Shaping a minibinder against an MPT63-like protein

The starting design is a helical minibinder of 68 residues that lays its second and third helices across a proline-rich surface, made largely of loops, on an MPT63-like domain-containing protein from Mycobacteriaceae. All structures and outcomes here are computed predictions, untested by experiment.

Target sequence: MRATTIAGAAGTTFATVSLAVVTAASAGAAPASESYGNQQELNGPAGTVTAWTVDGLHPSTDTLPVPVKGTLYEATATVQAVQGTATPVVTDFNARSAAGADYRAVPAPTATGVNPTPLQQGASDTGKIYFDVTGPAPESVVYSSGGQDVLVWK

Starting design: MTKKELIKKLLEIGKKEALEVFGSEEYVRQFDDTAEMYKDDDDMALAVVIADLIFILEKKEEKKKKNQ

The two are predicted to dock like this:
């Protein structure tokens, strides 16, 4: 507790900040949720801000360069680098059924998919995210980070 | 070489090329995500890793042509 003596710098509360970080690490916060077609912002490292908009979750007629085991679904996503650089990585997305079954986004890049090329601040890209649905039909799209749901579209 | 050994080598190559071409640890992590997703399906793991590598190498070639 009295490790505050290491605060010979400007902040005597260094140990207190460390304690607050531990208590703030409780990962029970509910995800942000919006209807399809609405933009949501994601905070990233070093103060970066990425905006995602997801819409149109439905069965896909597209052909992927990889096999599909179940029913292929697609959603249309727009990603924008609001602050800093954004690297769109689709494997943080899942399509989710009403009963909670998750179908992780297919990681294979396609010509119609979200481009994984890093976006400079102010740039955006629109592409598809694909899901191989091997169970009940999904109804929502979920962005998760560190094992926690962060953004939901339904 | 077994399928699992080939997958491991391709993942190592893919991470290196992704970092060189995109400069992003987020995209490098996608190869780890692929390995986890298909840990019990070597045919899918191969298909996805190969598709990803081809995409990266095509982007690498595009960068070279633009810099000429």
């Amino acid at each position: 507790m009295r490790a505050t003596t290491i605060a010979g710098a400007a902040g005597t509360t260094f140990a207190t900040v460390s304690l607050a970080v531990v208590t703030a690490a409780s990962a029970g916060a509910a995800p942000a949720s919006e209807s399809y077609g609405n933009q949501q912002e994601l905070n990233g490292p070093a103060g970066t801000v990425t905006a995602w908009t997801v819409d149109g979750l439905h069965p896909s007629t597209d052909t992927l360069p990889v096999p599909v085991k179940g029913t292929l679904y697609e959603a249309t996503a727009t990603v924008q680098a609001v602050q800093g650089t954004a690297t769109p990585v689709v494997t943080d997305f899942n399509a989710r059924s009403a009963a909670g079954a998750d179908y992780r986004a297919v990681p294979a890049p396609t010509a119609t998919g979200v481009n994984p090329t890093p976006l400079q601040q102010g740039a955006s890209d629109t592409g598809k995210i694909y899901f191989d649905v091997t169970g009940p039909a999904p109804e929502s799209v979920v962005y998760s980070s560190g094992g926690q749901d962060v953004l939901v579209w339904k | 070489m077994t399928k699992k050994e080939l997958i491991k080598k391709l993942l190592e190559i893919g991470k290196k090329e992704a970092l060189e071409v995109f400069g992003s640890e987020e995209y490098v992590r996608q190869f780890d995500d692929t390995a986890e997703m298909y840990k019990d399906d070597d045919d899918m793991a191969l298909a996805v890793v190969i598709a990803d590598l081809i995409f990266i190498l095509e982007k690498k070639e595009e960068k070279k042509k633009k810099n000429q």

Binder residues Q30, T34, M37, Y38 and V48 gather around target P107. Binder D52 and F55 meet target P109, while binder F22, Y27 and F55 cover the target loop from P116 to P118. Binder R29, D33 and D41 form salt bridges with target D92, R104 and K69, respectively.

Binder F22 rests on target T117 and P118, D33 bonds with target T91 and R104, and M37 lies across target R104 and P107. What is the predicted effect of F22N/D33S/M37E on binding? Strongly negative. No reliable bound arrangement emerges, so the new contacts are unknown. Losing an aromatic ring, a salt bridge or the methionine's packing could each contribute.

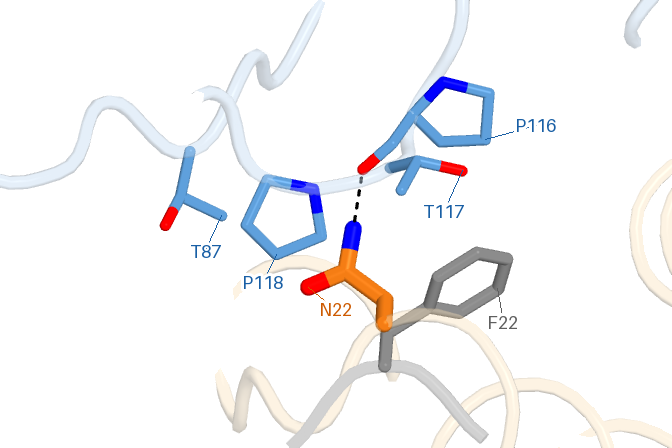
F22N near target T87, P116, T117 and P118, with the old side chain gray, the new one orange and target residues blue. Here and below, any dashes link polar atoms that lie close in one sampled model; the text follows the consensus of the predictions, so the two can differ.

M37L/D41Q/K59T changes the same methionine, the aspartate paired with target K69, and a third-helix lysine that grazes target N115. Does it push predicted affinity up or down? Far down. Again the binder cannot be placed with confidence. The lost charge pair and the branched leucine are both plausible causes, but they cannot be separated.

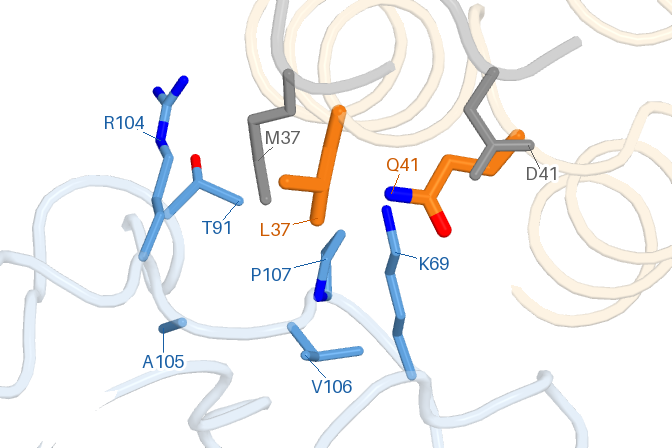
M37L and D41Q with target K69, R104 and P107.

S24, in a binder loop, only brushes target T87. Is modelled binding tighter or looser after S24L? Much looser. Leucine settles against target T87 and P118, so the contacts alone do not explain the loss. Perhaps this loop needs a small residue to keep its shape.

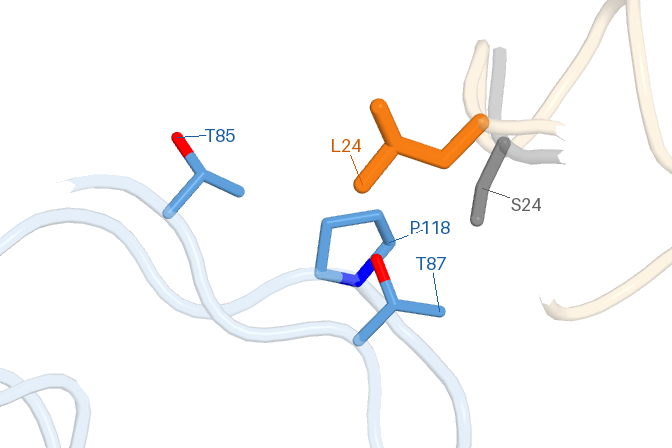
S24L beside target T85, T87 and P118.

Binder F22 covers target T117 and P118, E26 leans on target T87 and V89, and D41 pairs with target K69. Should we expect F22W/E26S/D41W to bind better or worse than the starting design? Far worse. The prediction offers no dependable placement. The bulky tryptophans may be hard to accommodate, and the charge facing target K69 is gone.

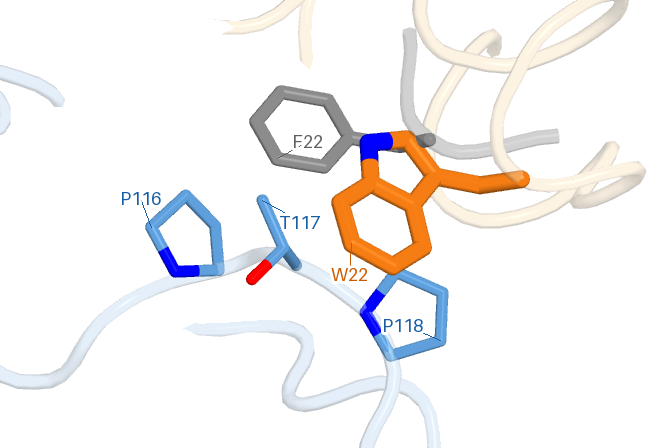
F22W beside target P116, T117 and P118.

M37V alters only the second-helix methionine spanning target R104 and P107. What is its computed effect on binding? Negative, by a wide margin. Valine still touches target R104 but misses P107, and packing disappears between binder Q30 and target T91 and between binder D33 and target R104. A short, branched side chain probably cannot fill this space.

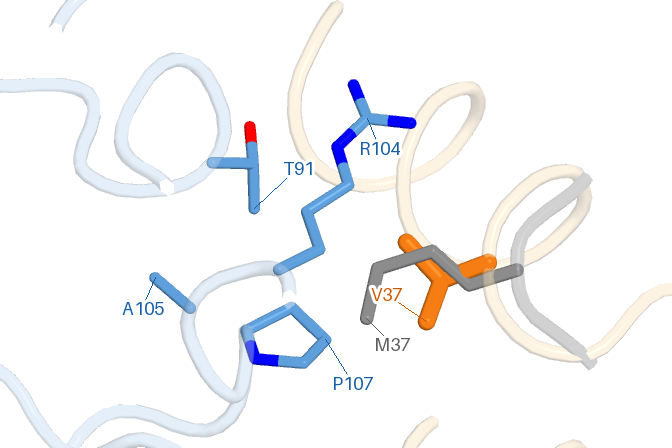
M37V with target T91, R104 and P107.

Binder D52, on the third helix, sits against target P109. Would you expect D52S to move affinity up or down? Sharply up, in the prediction, and this becomes the best design so far. Serine keeps the proline contact. Binder Q30, M44 and F55 pick up target V89, V66 and N115, respectively, while binder A51 leaves target P65. The likely benefit is removing a negative charge from a spot where proline rings and backbone carbonyls offer it no partner.

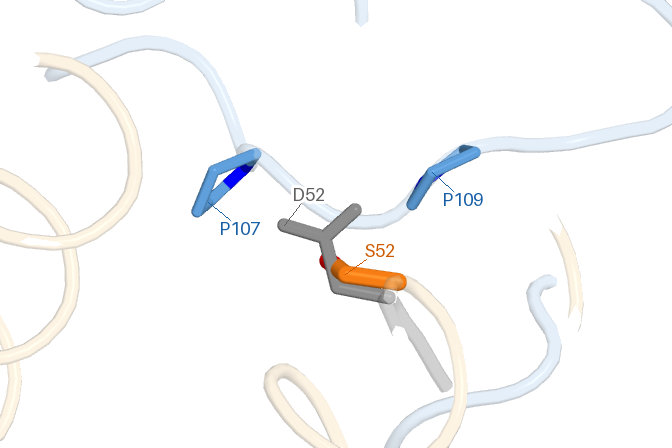
D52S beside target P107 and P109.

Binder S24 skims target T87, K39 has no lasting contact, and the new S52 touches target P109. Tighter or looser after S24A/K39E/S52N? Tighter, as modelled, and all these mutations carry forward in the best design so far. Alanine rests on target T87, E39 stays clear, and asparagine hydrogen-bonds to the backbone of target P107 while keeping P109. Binder Q30, T34 and V48 give up some packing. The new bond is an appealing explanation, though no single mutation can take the credit.

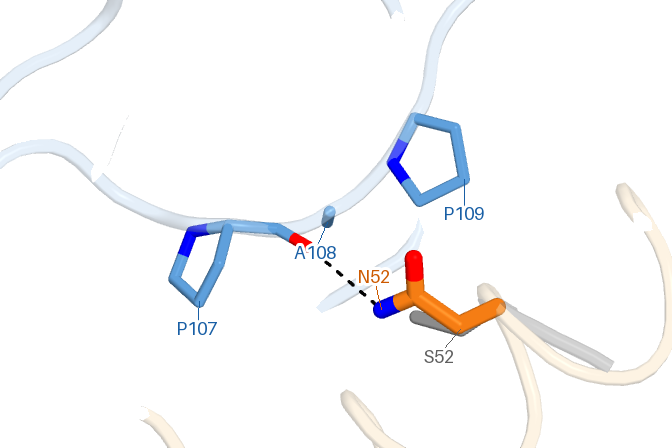
S52N with target P107, A108 and P109.

Binder Y27 lies on target P116, D41 pairs with target K69, and K59 now grazes target T117. What effect is Y27Q/D41K/K59R predicted to have on binding? A large negative one. Glutamine bonds to the target backbone at P88 and P116, but K41 makes no stable contact, and binder Q30 loses its bond to target P107. R59 remains peripheral. Placing a positive charge near target K69 may cost more than the new hydrogen bonds return.

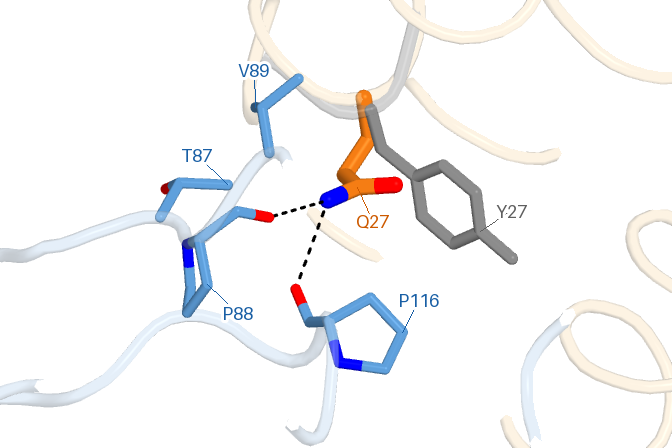
Y27Q with target T87, P88, V89 and P116.

Binder A51 only just reaches target V66, A108 and P109. Does A51I send computed affinity up or down? Neither direction, it seems, so alanine stays. Isoleucine fits against target P65 and A108, which suggests that there is room here but little reward for filling it.

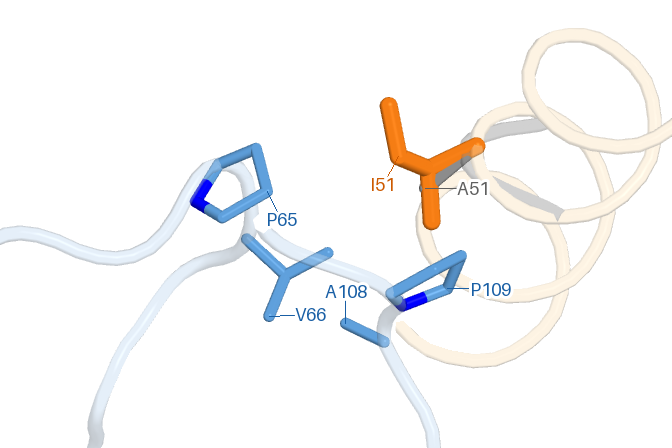
A51I among target P65, V66, A108 and P109.

Y27F removes the hydroxyl from the binder ring resting on target P116. Is predicted binding tighter or looser? Neither, really, and tyrosine is retained. Phenylalanine makes the same contact, so the hydroxyl appears to contribute little.

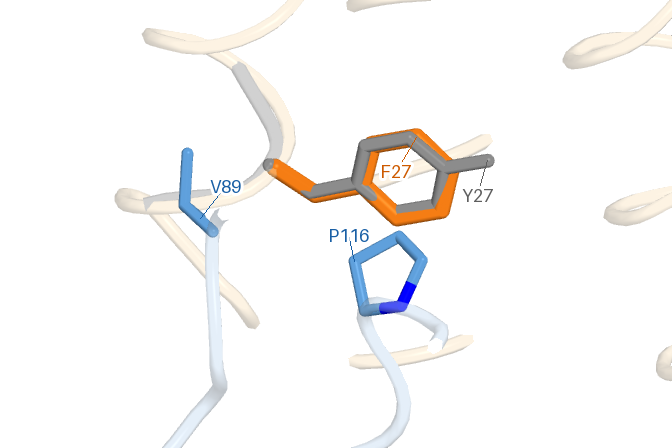
Y27F beside target V89 and P116.

M37Q puts a polar side chain where the binder's methionine spans target R104 and P107. If you were ordering this design, should you expect better or worse binding? About the same, and methionine stays. Glutamine preserves that packing and adds a hydrogen bond to the backbone of target A105. Set beside valine, it suggests that length and an unbranched stem matter more than hydrophobicity.

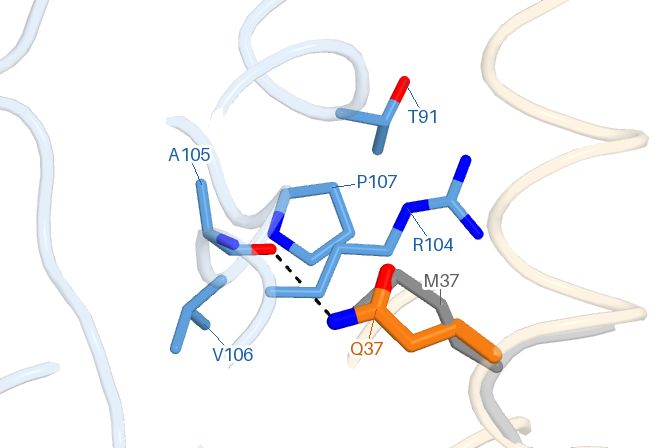
M37Q with target R104, A105 and P107.

Binder F55 reaches from the third helix to target P109, N115 and P116. What is the modelled effect of F55V on binding? Negative. Valine holds only target P109, and packing gained elsewhere on target V89 and P109 does not compensate. The broad ring probably matters because it bridges separate stretches of the target.

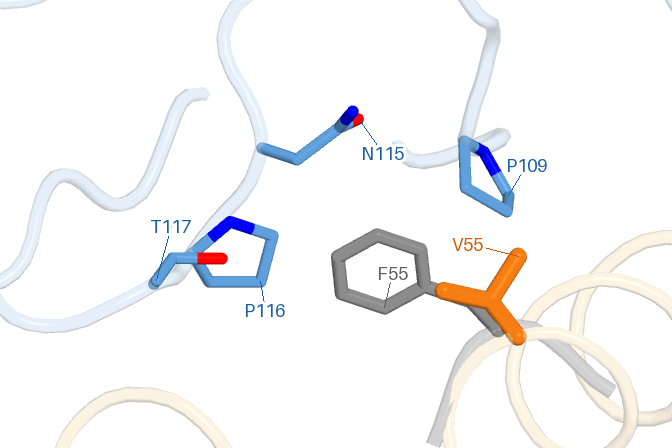
F55V with target P109, N115 and P116.

Binder Y38 flanks target P107. Does Y38W raise or lower predicted affinity? It lowers it. Tryptophan touches the same proline and nothing else shifts, so the contacts leave this loss unexplained.

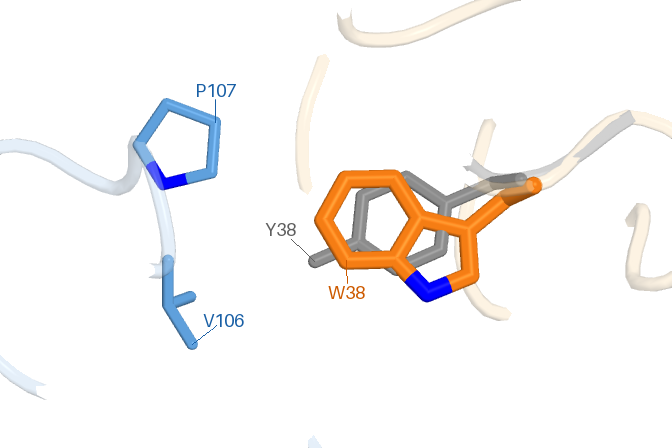
Y38W beside target V106 and P107.

Binder D41 pairs with target K69, A47 touches target V66, and N52 bonds to the backbone of target P107. Tighter or looser after D41E/A47Y/N52L? Far looser, by prediction. Glutamate keeps the salt bridge and tyrosine adds target P67, but leucine cannot make the backbone bond, and binder Q30 loses its packing on target V89 and P107. The missing bond or the extra bulk on the third helix could be responsible.

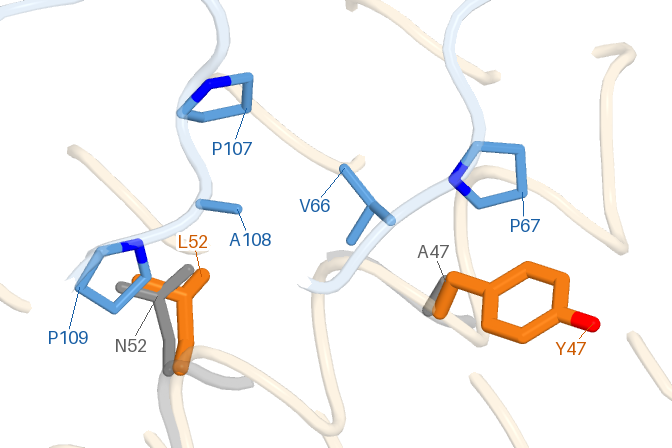
N52L and A47Y with target V66, P67, P107 and P109.

N52W alone replaces the binder asparagine that meets target P107 and P109. Is it expected to bind better or worse than the best design so far? Much worse. Tryptophan keeps a backbone bond to target P107 and spreads over target P107, P109 and P116, yet binder Q30 loses its hold on that first proline. The large ring seems to gain its contacts at a neighbor's expense.

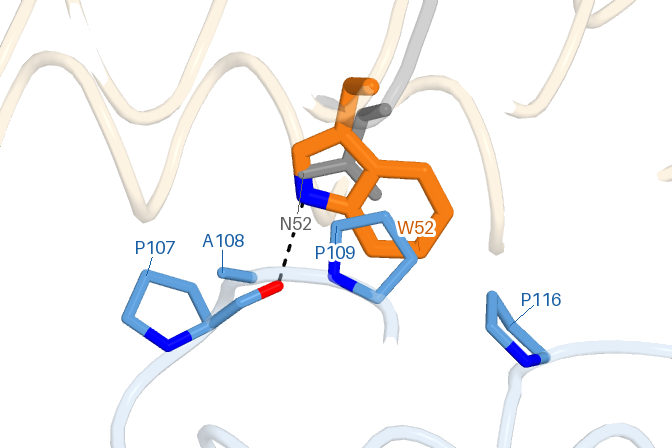
N52W among target P107, P109 and P116.

Binder E26, early in the second helix, now leans on target T87. How does E26F affect computed binding? Very negatively. Phenylalanine sits on target V89 instead, while binder A24 leaves target T87 and binder M44 leaves target V66. Changes so far apart suggest that the ring shifts how the whole binder sits.

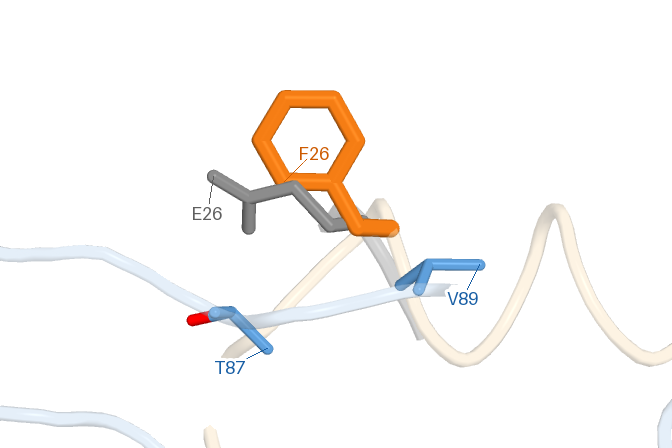
E26F beside target T87 and V89.

Binder E26 touches target T87, D33 bonds with target T91 and R104 despite lying near the like-charged target D92, and A51 makes only glancing contact. Does E26K/D33T/A51R push predicted affinity up or down? Down. Lysine bonds to target Y143 and arginine to the backbone of target P109. Threonine, however, keeps only the packing of the old aspartate, and binder R29 loses target D92. The broken salt bridges may outweigh the gains, although the mutations cannot be judged separately.

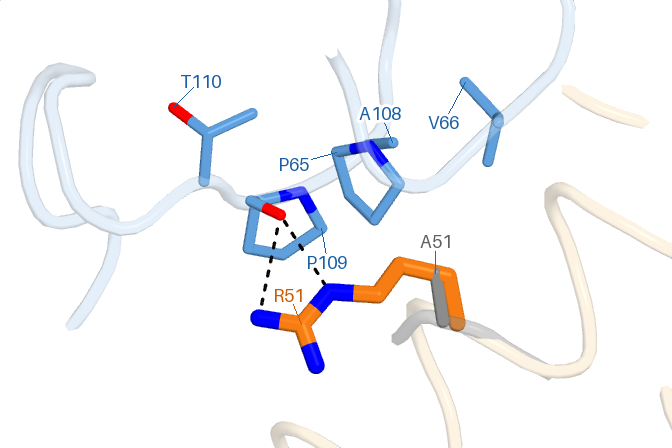
A51R with target P65, V66, A108 and P109.

The best design overall carries S24A/K39E/D52N relative to the start. It is predicted to bind far better, with a confidently modelled interface.

Final design: MTKKELIKKLLEIGKKEALEVFGAEEYVRQFDDTAEMYEDDDDMALAVVIANLIFILEKKEEKKKKNQ

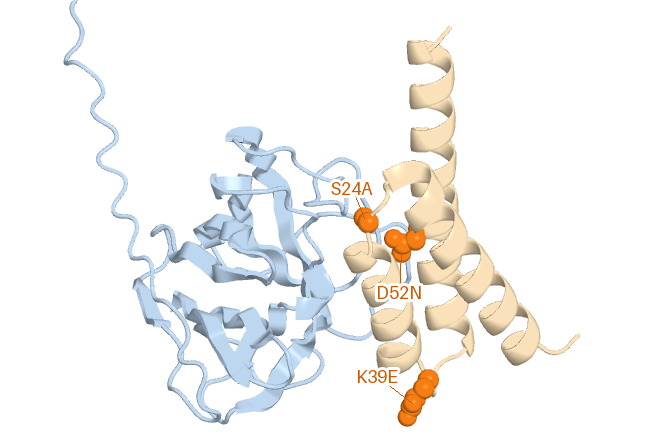
The final complex, with the target pale blue, the binder pale orange and the side chains that differ from the start as orange spheres.

The predictions favor a binder that surrounds target P107 and P109 without crowding them. The clearest preference is for a compact, neutral, polar residue at binder position 52: serine is much better than aspartate, and asparagine belongs to the best combination. Binder position 37 suits a long, flexible side chain such as methionine or glutamine, position 55 prefers phenylalanine to valine, and position 27 accepts tyrosine or phenylalanine. Position 51 takes alanine or isoleucine about equally well.

The favored designs also keep binder F22 on target T117 and P118, binder Q30 bonded to the backbone of target P107, and the salt bridges from binder R29, D33 and D41, though none of these residues is mutated alone. The predictions argue against leucine at binder position 24, phenylalanine at 26, valine at 37, and tryptophan at 38 or 52. On this surface, added contacts are a poor guide to improvement, especially when they displace existing ones.